# Design review: a minibinder for a Rhodococcus cupin

The target is the Cupin 2 conserved barrel domain-containing protein from Rhodococcus.

Target sequence: MSTIHLERAGTGRRLSVPDAVVTVLSSGEHTGDAYEVMLVEAPCGTPPPLHSEPWPKTYHLLRGRILVLLDGEGCELAAGDTLTIAAGTVNTFSVLTDDAVFLLVCSGTGMSGFFTDLDALGEQHLPEDALMSRFGQIATRYGIRFAEEVSP

Starting binder: DEELERLYEEYMKMRKKYPKIFKLLHYVVEEGKDENGNIVYYLVAKNGTKFRLTDDQAKIQLRHAMKKVKEFLKNGSFPPNMALH

A model of the two together, with the target as the first chain:
Amino acid sequence: MSTIHLERAGTGRRLSVPDAVVTVLSSGEHTGDAYEVMLVEAPCGTPPPLHSEPWPKTYHLLRGRILVLLDGEGCELAAGDTLTIAAGTVNTFSVLTDDAVFLLVCSGTGMSGFFTDLDALGEQHLPEDALMSRFGQIATRYGIRFAEEVSP
Amino acid sequence: DEELERLYEEYMKMRKKYPKIFKLLHYVVEEGKDENGNIVYYLVAKNGTKFRLTDDQAKIQLRHAMKKVKEFLKNGSFPPNMALH
């Protein structure tokens, strides 16, 4: 096992998901599945559906502003801010500027696994009803729960 | 905030004109009052959960929602919103 893994800027595995590009900077392969570090580049937009994950998440903002909504309150993040969300917290987020760039650190490998499956799903060009069904199946696979029924 | 009140009026006009499109959104913006009677704004999820917004956050959410509805009117659909970061 290598003692180090250096990921140069711009070389990480890129995952194209709806409303974001996710680059895996530190993979479970290199942390012994303990955690992963991802770079997220997201455009402005409305929040995705309320949901929870079975792992903690840490946001560290690099550029722009985001609003993270949880437990009936909001935390606005700007460059340099760090927010950690406990496993199981119902949450969503909104990009407040034209775009935002942040690090996303998650324990285990579930978050990158979810994004990997979403990237592969996007390549299939499914009709909307099939797409939403597959999205729900992928979310369930990783233990992601929706706090509301999602309409297409 | 005069701009916020104008944005909310425009938003409510659009919501009344296109109620079926607004039902497809995951969130709506609602006006309310705090304990002192001041006008405040909330982002409201379909399950009824309310998130109190600052005035600047409310302006942004109103603009995002109206832009998304205008895009629906142009294209006939919303893009999927699946990035659960």

All structures here are predicted, and each swap's effect is inferred from the modelled interface rather than measured.

## Trial 1: Q to F at position 57, M to K at position 82

The starting binder is the first template, the running best on which swaps are made. Its Q57 touches target L67 and hydrogen-bonds to E76, while M82, in its C-terminal tail, lies against target P18, L131, M132 and F135.

The calculation strongly disfavors the pair, and the template stays. No reliable pose emerges. Losing a hydrogen bond or placing a charge among hydrophobic residues could each be responsible.

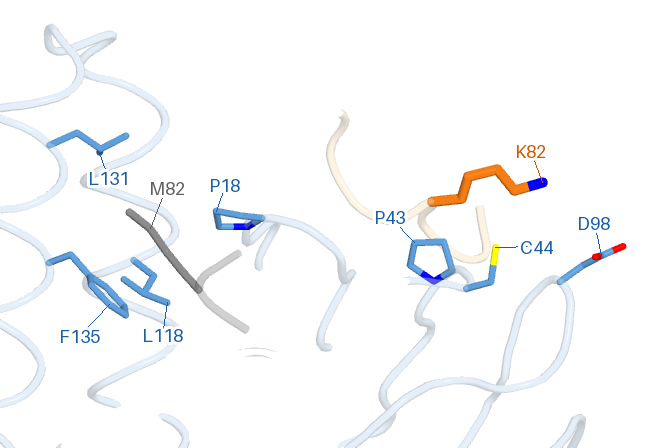
M to K at position 82, overlaid on the earlier pose near target P18, L131 and F135, with the old side chain gray, the new one orange and target residues blue. The close-ups each come from a single predicted structure, whose polar contacts are dashed; the text counts only contacts that most of the models share.

## Trial 2: N to L at position 81, H to Y at position 85

In the tail, N81 hydrogen-bonds to the backbone of target T46 and P47 and touches P48. The binder's last residue, H85, sits among target V40, F93, F102 and F115, its backbone hydrogen-bonded to K57 and Y59.

The modelled interface improves, and both swaps enter the template. L81 moves to target P18, L121, L131 and F135, while Y85 keeps the histidine's contacts and adds target A20 and A42. Both plausibly bury more hydrophobic surface, though this trial cannot apportion the gain.

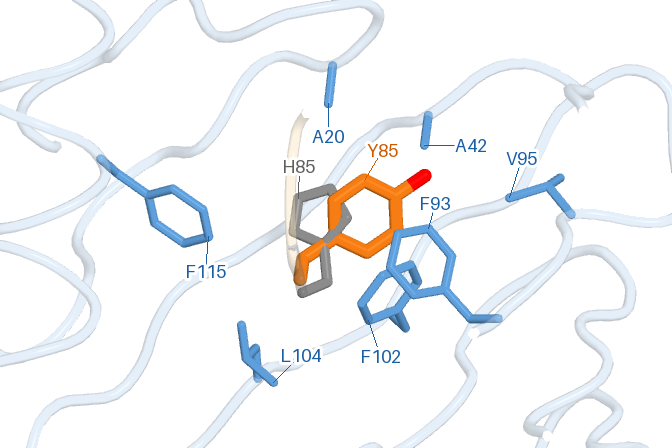
H to Y at position 85, among target A20, A42, F93, F102 and F115.

## Trial 3: K to R at position 46

K46, in a binder loop, only grazes target V150. Predicted affinity is essentially unchanged, so lysine stays. Arginine finds no lasting partner, suggesting that this side chain contributes little.

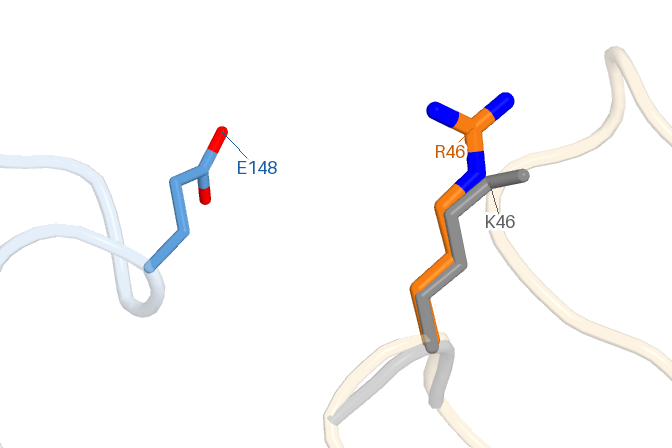
K to R at position 46, near target E148.

## Trial 4: M to Y at position 82

In the template, M82 rests against target P49 and F135. The swap is expected to enhance affinity and is carried forward.

Y82 keeps those neighbors and adds target P48, probably because a flat aromatic ring fits well against prolines. Elsewhere, binder Y27 gains a hydrogen bond to target T92, and binder L81 leaves target L121.

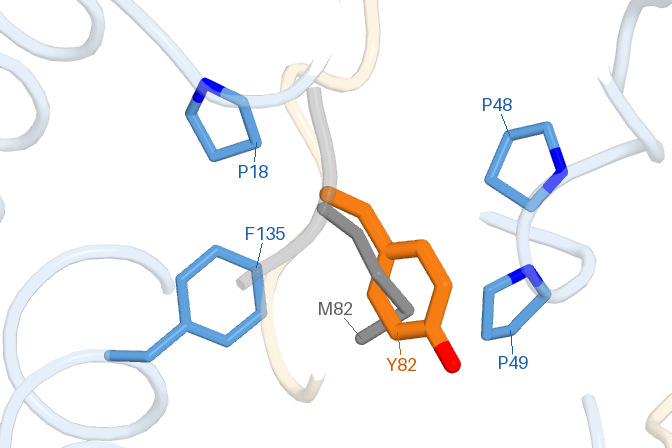
M to Y at position 82, beside target P18, P48, P49 and F135.

## Trial 5: Y to F at position 85

Binder Y85 occupies the pocket formed by target A20, V40, A42, F93, F102 and F115. The calculation has no clear preference, and the template keeps tyrosine.

F85 trades target A42 for V22 and retains the backbone hydrogen bonds. The ring therefore seems to matter more than the hydroxyl.

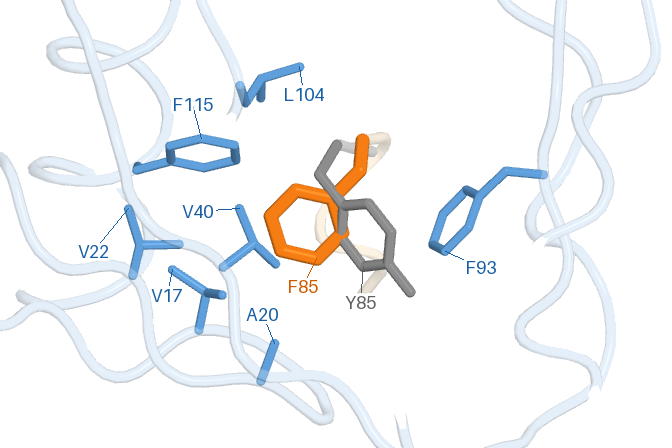
Y to F at position 85, among target A20, V22, V40, F93 and F115.

## Trial 6: Y to F at position 27, H to L at position 64

Y27, on the binder's first strand, covers target P47 through L50 and hydrogen-bonds to T92 and the backbone of P48 and L50. H64, on the binder's third helix, touches target G45 and hydrogen-bonds to its backbone.

This pair is favored by the calculation and joins the template. F27 contacts target P47, L50 and T92, and L64 meets target C44 and G45. The hydrogen bonds at both positions disappear, so they may not have repaid the cost of stripping water from polar groups. Neither swap can be credited alone.

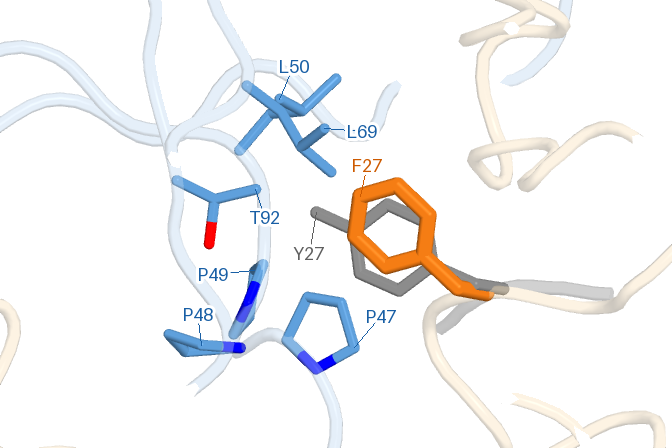
Y to F at position 27, beside target P47 through L50, L69 and T92.

## Trial 7: P to A at position 80, L to V at position 84

In the tail, P80 touches target E128 and M132, while L84 nestles among target P48, H51, F114 and F146. The modelled interface deteriorates, and neither swap is kept.

A80 loses target M132, whereas V84 retains leucine's neighbors. A more flexible tail or a looser fit from the shorter valine could explain the decline.

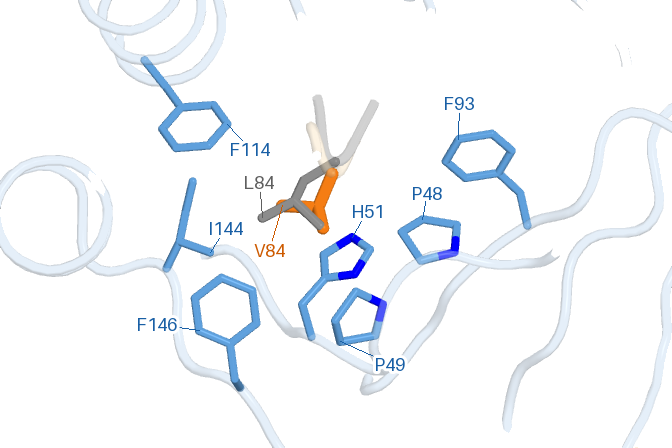
L to V at position 84, among target P48, H51, F114 and F146.

## Trial 8: Q to Y at position 61, L to I at position 84

Q61, on the third helix, hydrogen-bonds to target S94, and binder L84 fills its site by target H51, F114 and F146. A large reduction in affinity is predicted, so the template stands.

Y61 keeps the hydrogen bond and adds packing against target P47, L67 and L96. I84 loses target F146 but reaches E53 and I144. These contacts do not readily explain so large a drop, though tyrosine's bulk or isoleucine's branching might fit poorly.

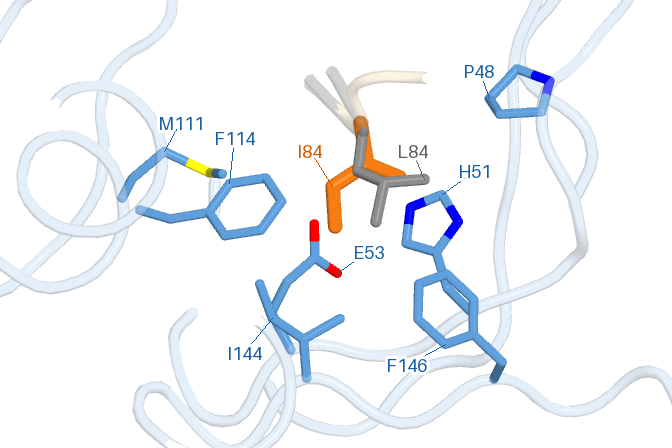
L to I at position 84, with target H51, E53, F114, I144 and F146.

## Trial 9: Y to Q at position 85

Binder Y85 sits against target F93, F102 and F115, with its backbone held by K57 and Y59. The swap is expected to reduce affinity and is dropped.

Q85 leaves the pocket for target P18 and D19, giving up the backbone hydrogen bonds. Histidine, tyrosine and phenylalanine all stay inside, which suggests that a ring seats the end of the tail.

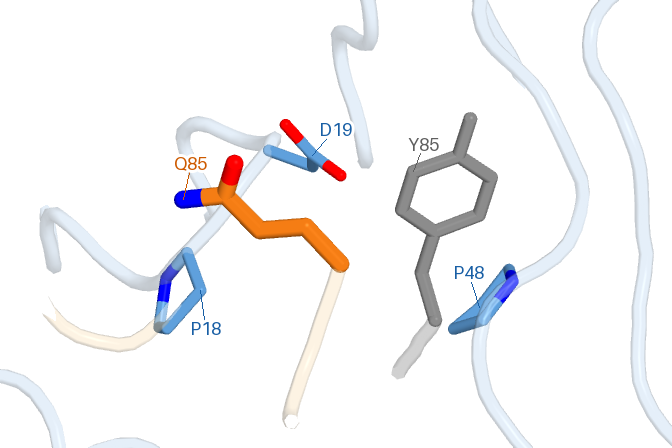
Y to Q at position 85, with the old binder overlaid on the new pose near target P18, D19 and P48.

## Trial 10: L to N at position 81

Binder L81 contacts target P18, L131 and F135, and this swap restores the starting residue. The calculation disfavors it, so leucine remains.

N81 touches only target P48 and does not recover its original hydrogen bonds. This isolates a benefit from leucine, most likely through covering the hydrophobic patch.

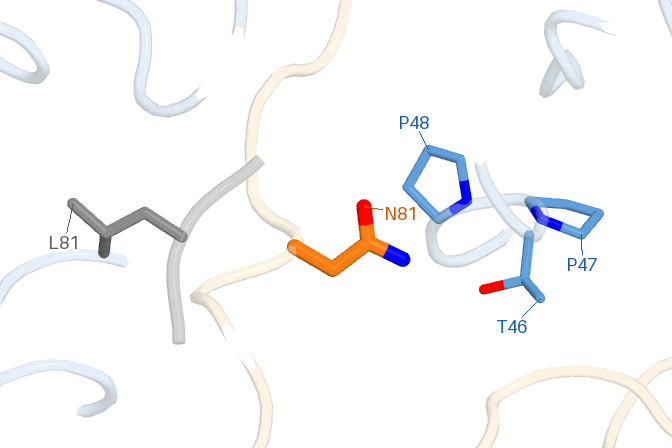
L to N at position 81, with the old binder overlaid on the new pose near target T46, P47 and P48.

## Trial 11: K to L at position 67, L to N at position 84

K67, on the third helix, brushes target C44, while binder L84 lies against target P48, H51, F114 and F146. The modelled interface deteriorates sharply, and the pair is discarded.

The pose shifts, and neither new residue holds a consistent contact. A polar amide in leucine's largely hydrophobic site is a plausible cause, but position 67 may contribute.

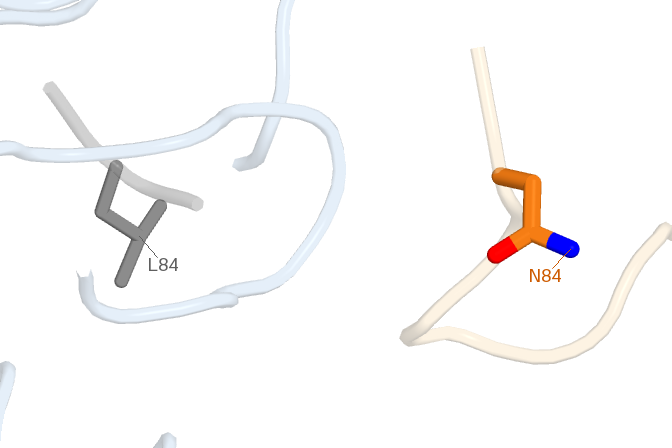
L to N at position 84, with the old binder overlaid on the new pose and no target residue near enough to draw.

## Trial 12: A to Y at position 83

A83, in the tail, lies against target V17 and P18. Predicted affinity falls, and the template keeps alanine.

Y83 loses those contacts and only skims target E128, V150 and S151. The ring is probably too large for the space alanine uses.

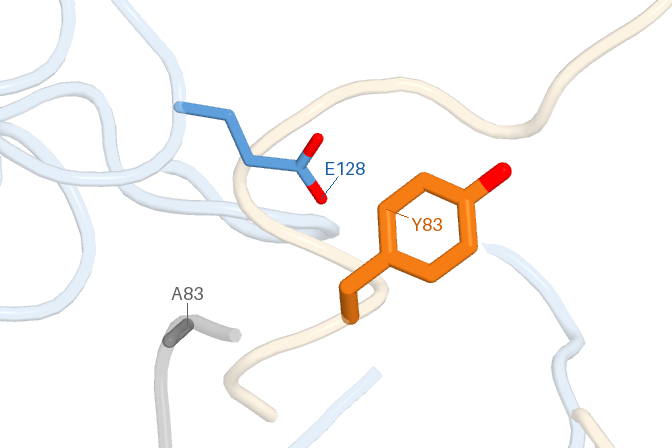
A to Y at position 83, with the old binder overlaid on the new pose near target E128.

## Trial 13: K to E at position 50

K50, on the binder's third strand, makes marginal contact with target G72. The calculation is indifferent to the swap, leaving the template as it is. E50 is equally peripheral, which likely explains why reversing the charge is tolerated.

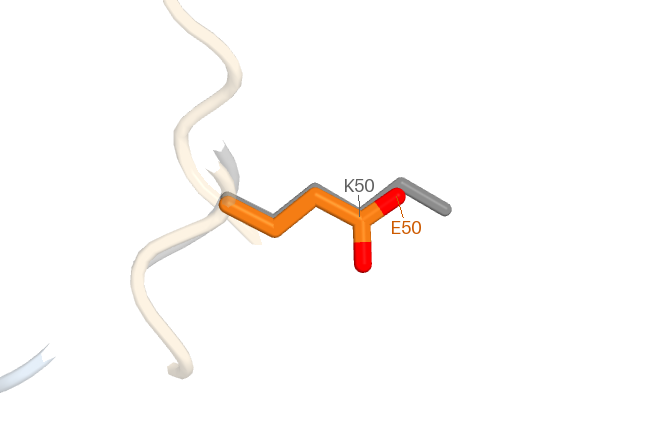
K to E at position 50, with no target residue near enough to draw.

## Trial 14: A to I at position 65

On the third helix, A65 just reaches target T46. The modelled interface holds level, and alanine stays. I65 also only grazes that threonine, so its added bulk apparently finds little to pack against.

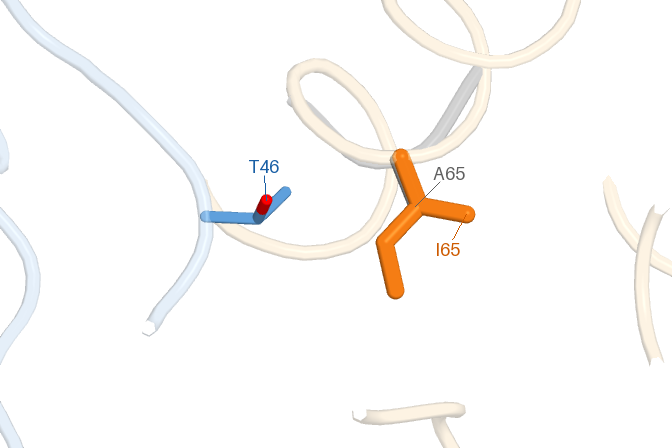
A to I at position 65, near target T46.

## Trial 15: Q to M at position 61, L to V at position 64

Binder Q61 hydrogen-bonds to target S94, and binder L64 covers target C44 and G45. Together the swaps are expected to reduce affinity, and neither is adopted.

M61 touches the serine without a hydrogen bond, while V64 keeps leucine's neighbors and adds target T46. The lost bond may matter, as may valine's weaker tendency to form a helix.

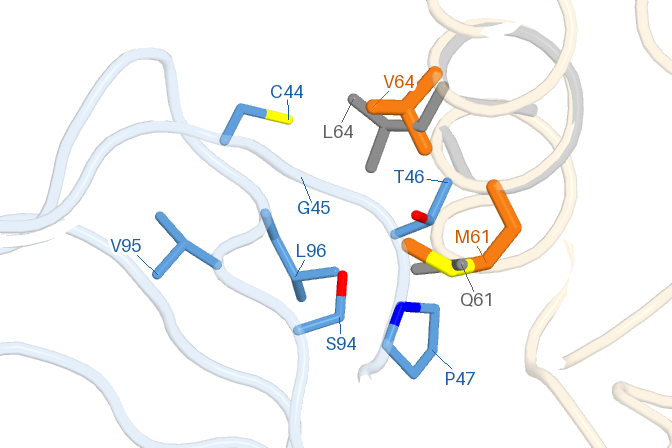
Q to M at position 61 and L to V at position 64, with target C44, G45, T46 and S94.

## Trial 16: H to R at position 26, L to A at position 84

H26, in a binder loop, touches target P49 and hydrogen-bonds to E148. Binder L84 contacts target P48, H51, F114 and F146. The pair is heavily disfavored by the calculation and set aside.

R26 instead hydrogen-bonds to the backbone of target P47 and lies along P48 and P49, while A84 reaches only target H51. Elsewhere, binder D56 loses its salt bridge to target R65. An underfilled site at position 84 is a likely contributor, though arginine's effect cannot be separated.

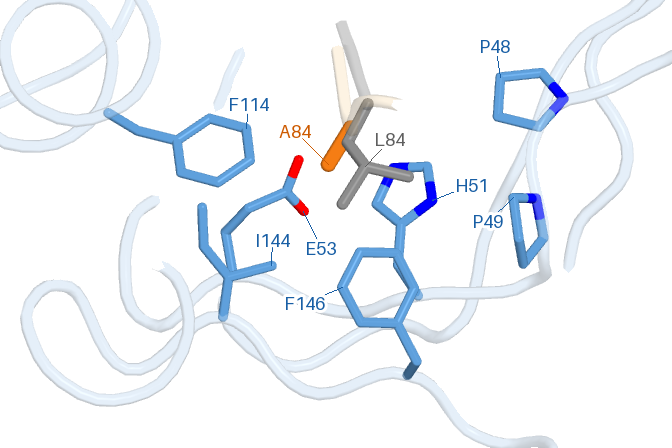
L to A at position 84, with target P48, H51, F114 and F146.

## Trial 17: D to E at position 56, P to A at position 80

D56, on the third helix, forms a salt bridge with target R65, and binder P80 meets target E128 and M132. The modelled interface deteriorates, so the template is retained.

E56 has no stable partner, and A80 only brushes target E128, L131 and M132. Either the missing salt bridge or the weaker tail packing could account for the result.

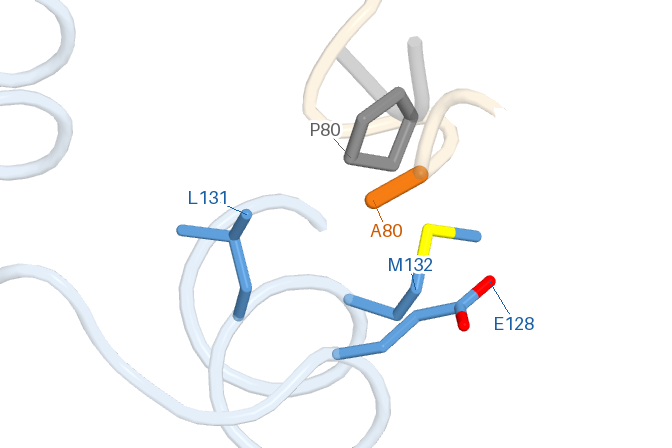
P to A at position 80, near target E128, L131 and M132.

## The final design and what the predictions favor

The best design is the template from trial 6, carrying F27, L64, L81, Y82 and Y85. Its interface is confidently modelled, and its predicted affinity is far better than the starting binder's.

Final binder: DEELERLYEEYMKMRKKYPKIFKLLHFVVEEGKDENGNIVYYLVAKNGTKFRLTDDQAKIQLRLAMKKVKEFLKNGSFPPLYALY

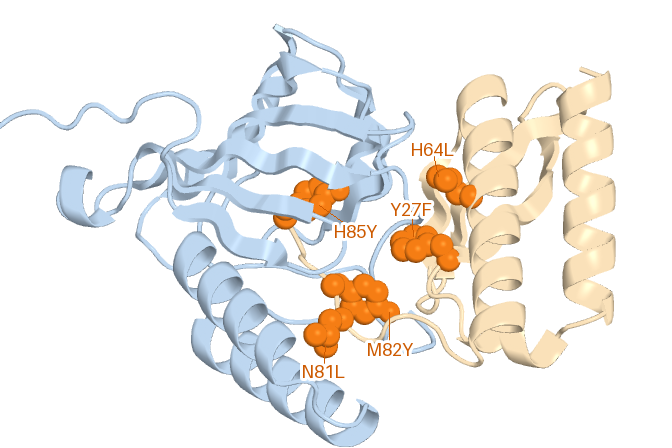
The final complex, with the target pale blue, the binder pale orange and side chains that differ from the start as orange spheres.

The predictions favor a largely hydrophobic tail with side chains sized to each site. Single swaps support leucine at position 81 against target P18, L131 and F135, tyrosine at 82 against target P48, P49 and F135, and a small residue at 83. Position 85 suits tyrosine or phenylalanine, with its backbone bonded to target K57 and Y59. Asparagine at 81, a bulky ring at 83 and glutamine at 85 are disfavored. Binder P80 and L84 are worth keeping, since every variant replacing them fares worse in the calculation, although each also carries another swap.

Outside the tail, the predictions favor binder F27 and L64 as a nonpolar pair along the target loop from C44 to L50. Paired swaps also suggest preserving the polar links from binder D56, Q57 and Q61 to target R65, E76 and S94, respectively, and caution against positive side chains at binder positions 26 and 82. The swaps tried at peripheral binder positions 46, 50 and 65 offer no predicted gain.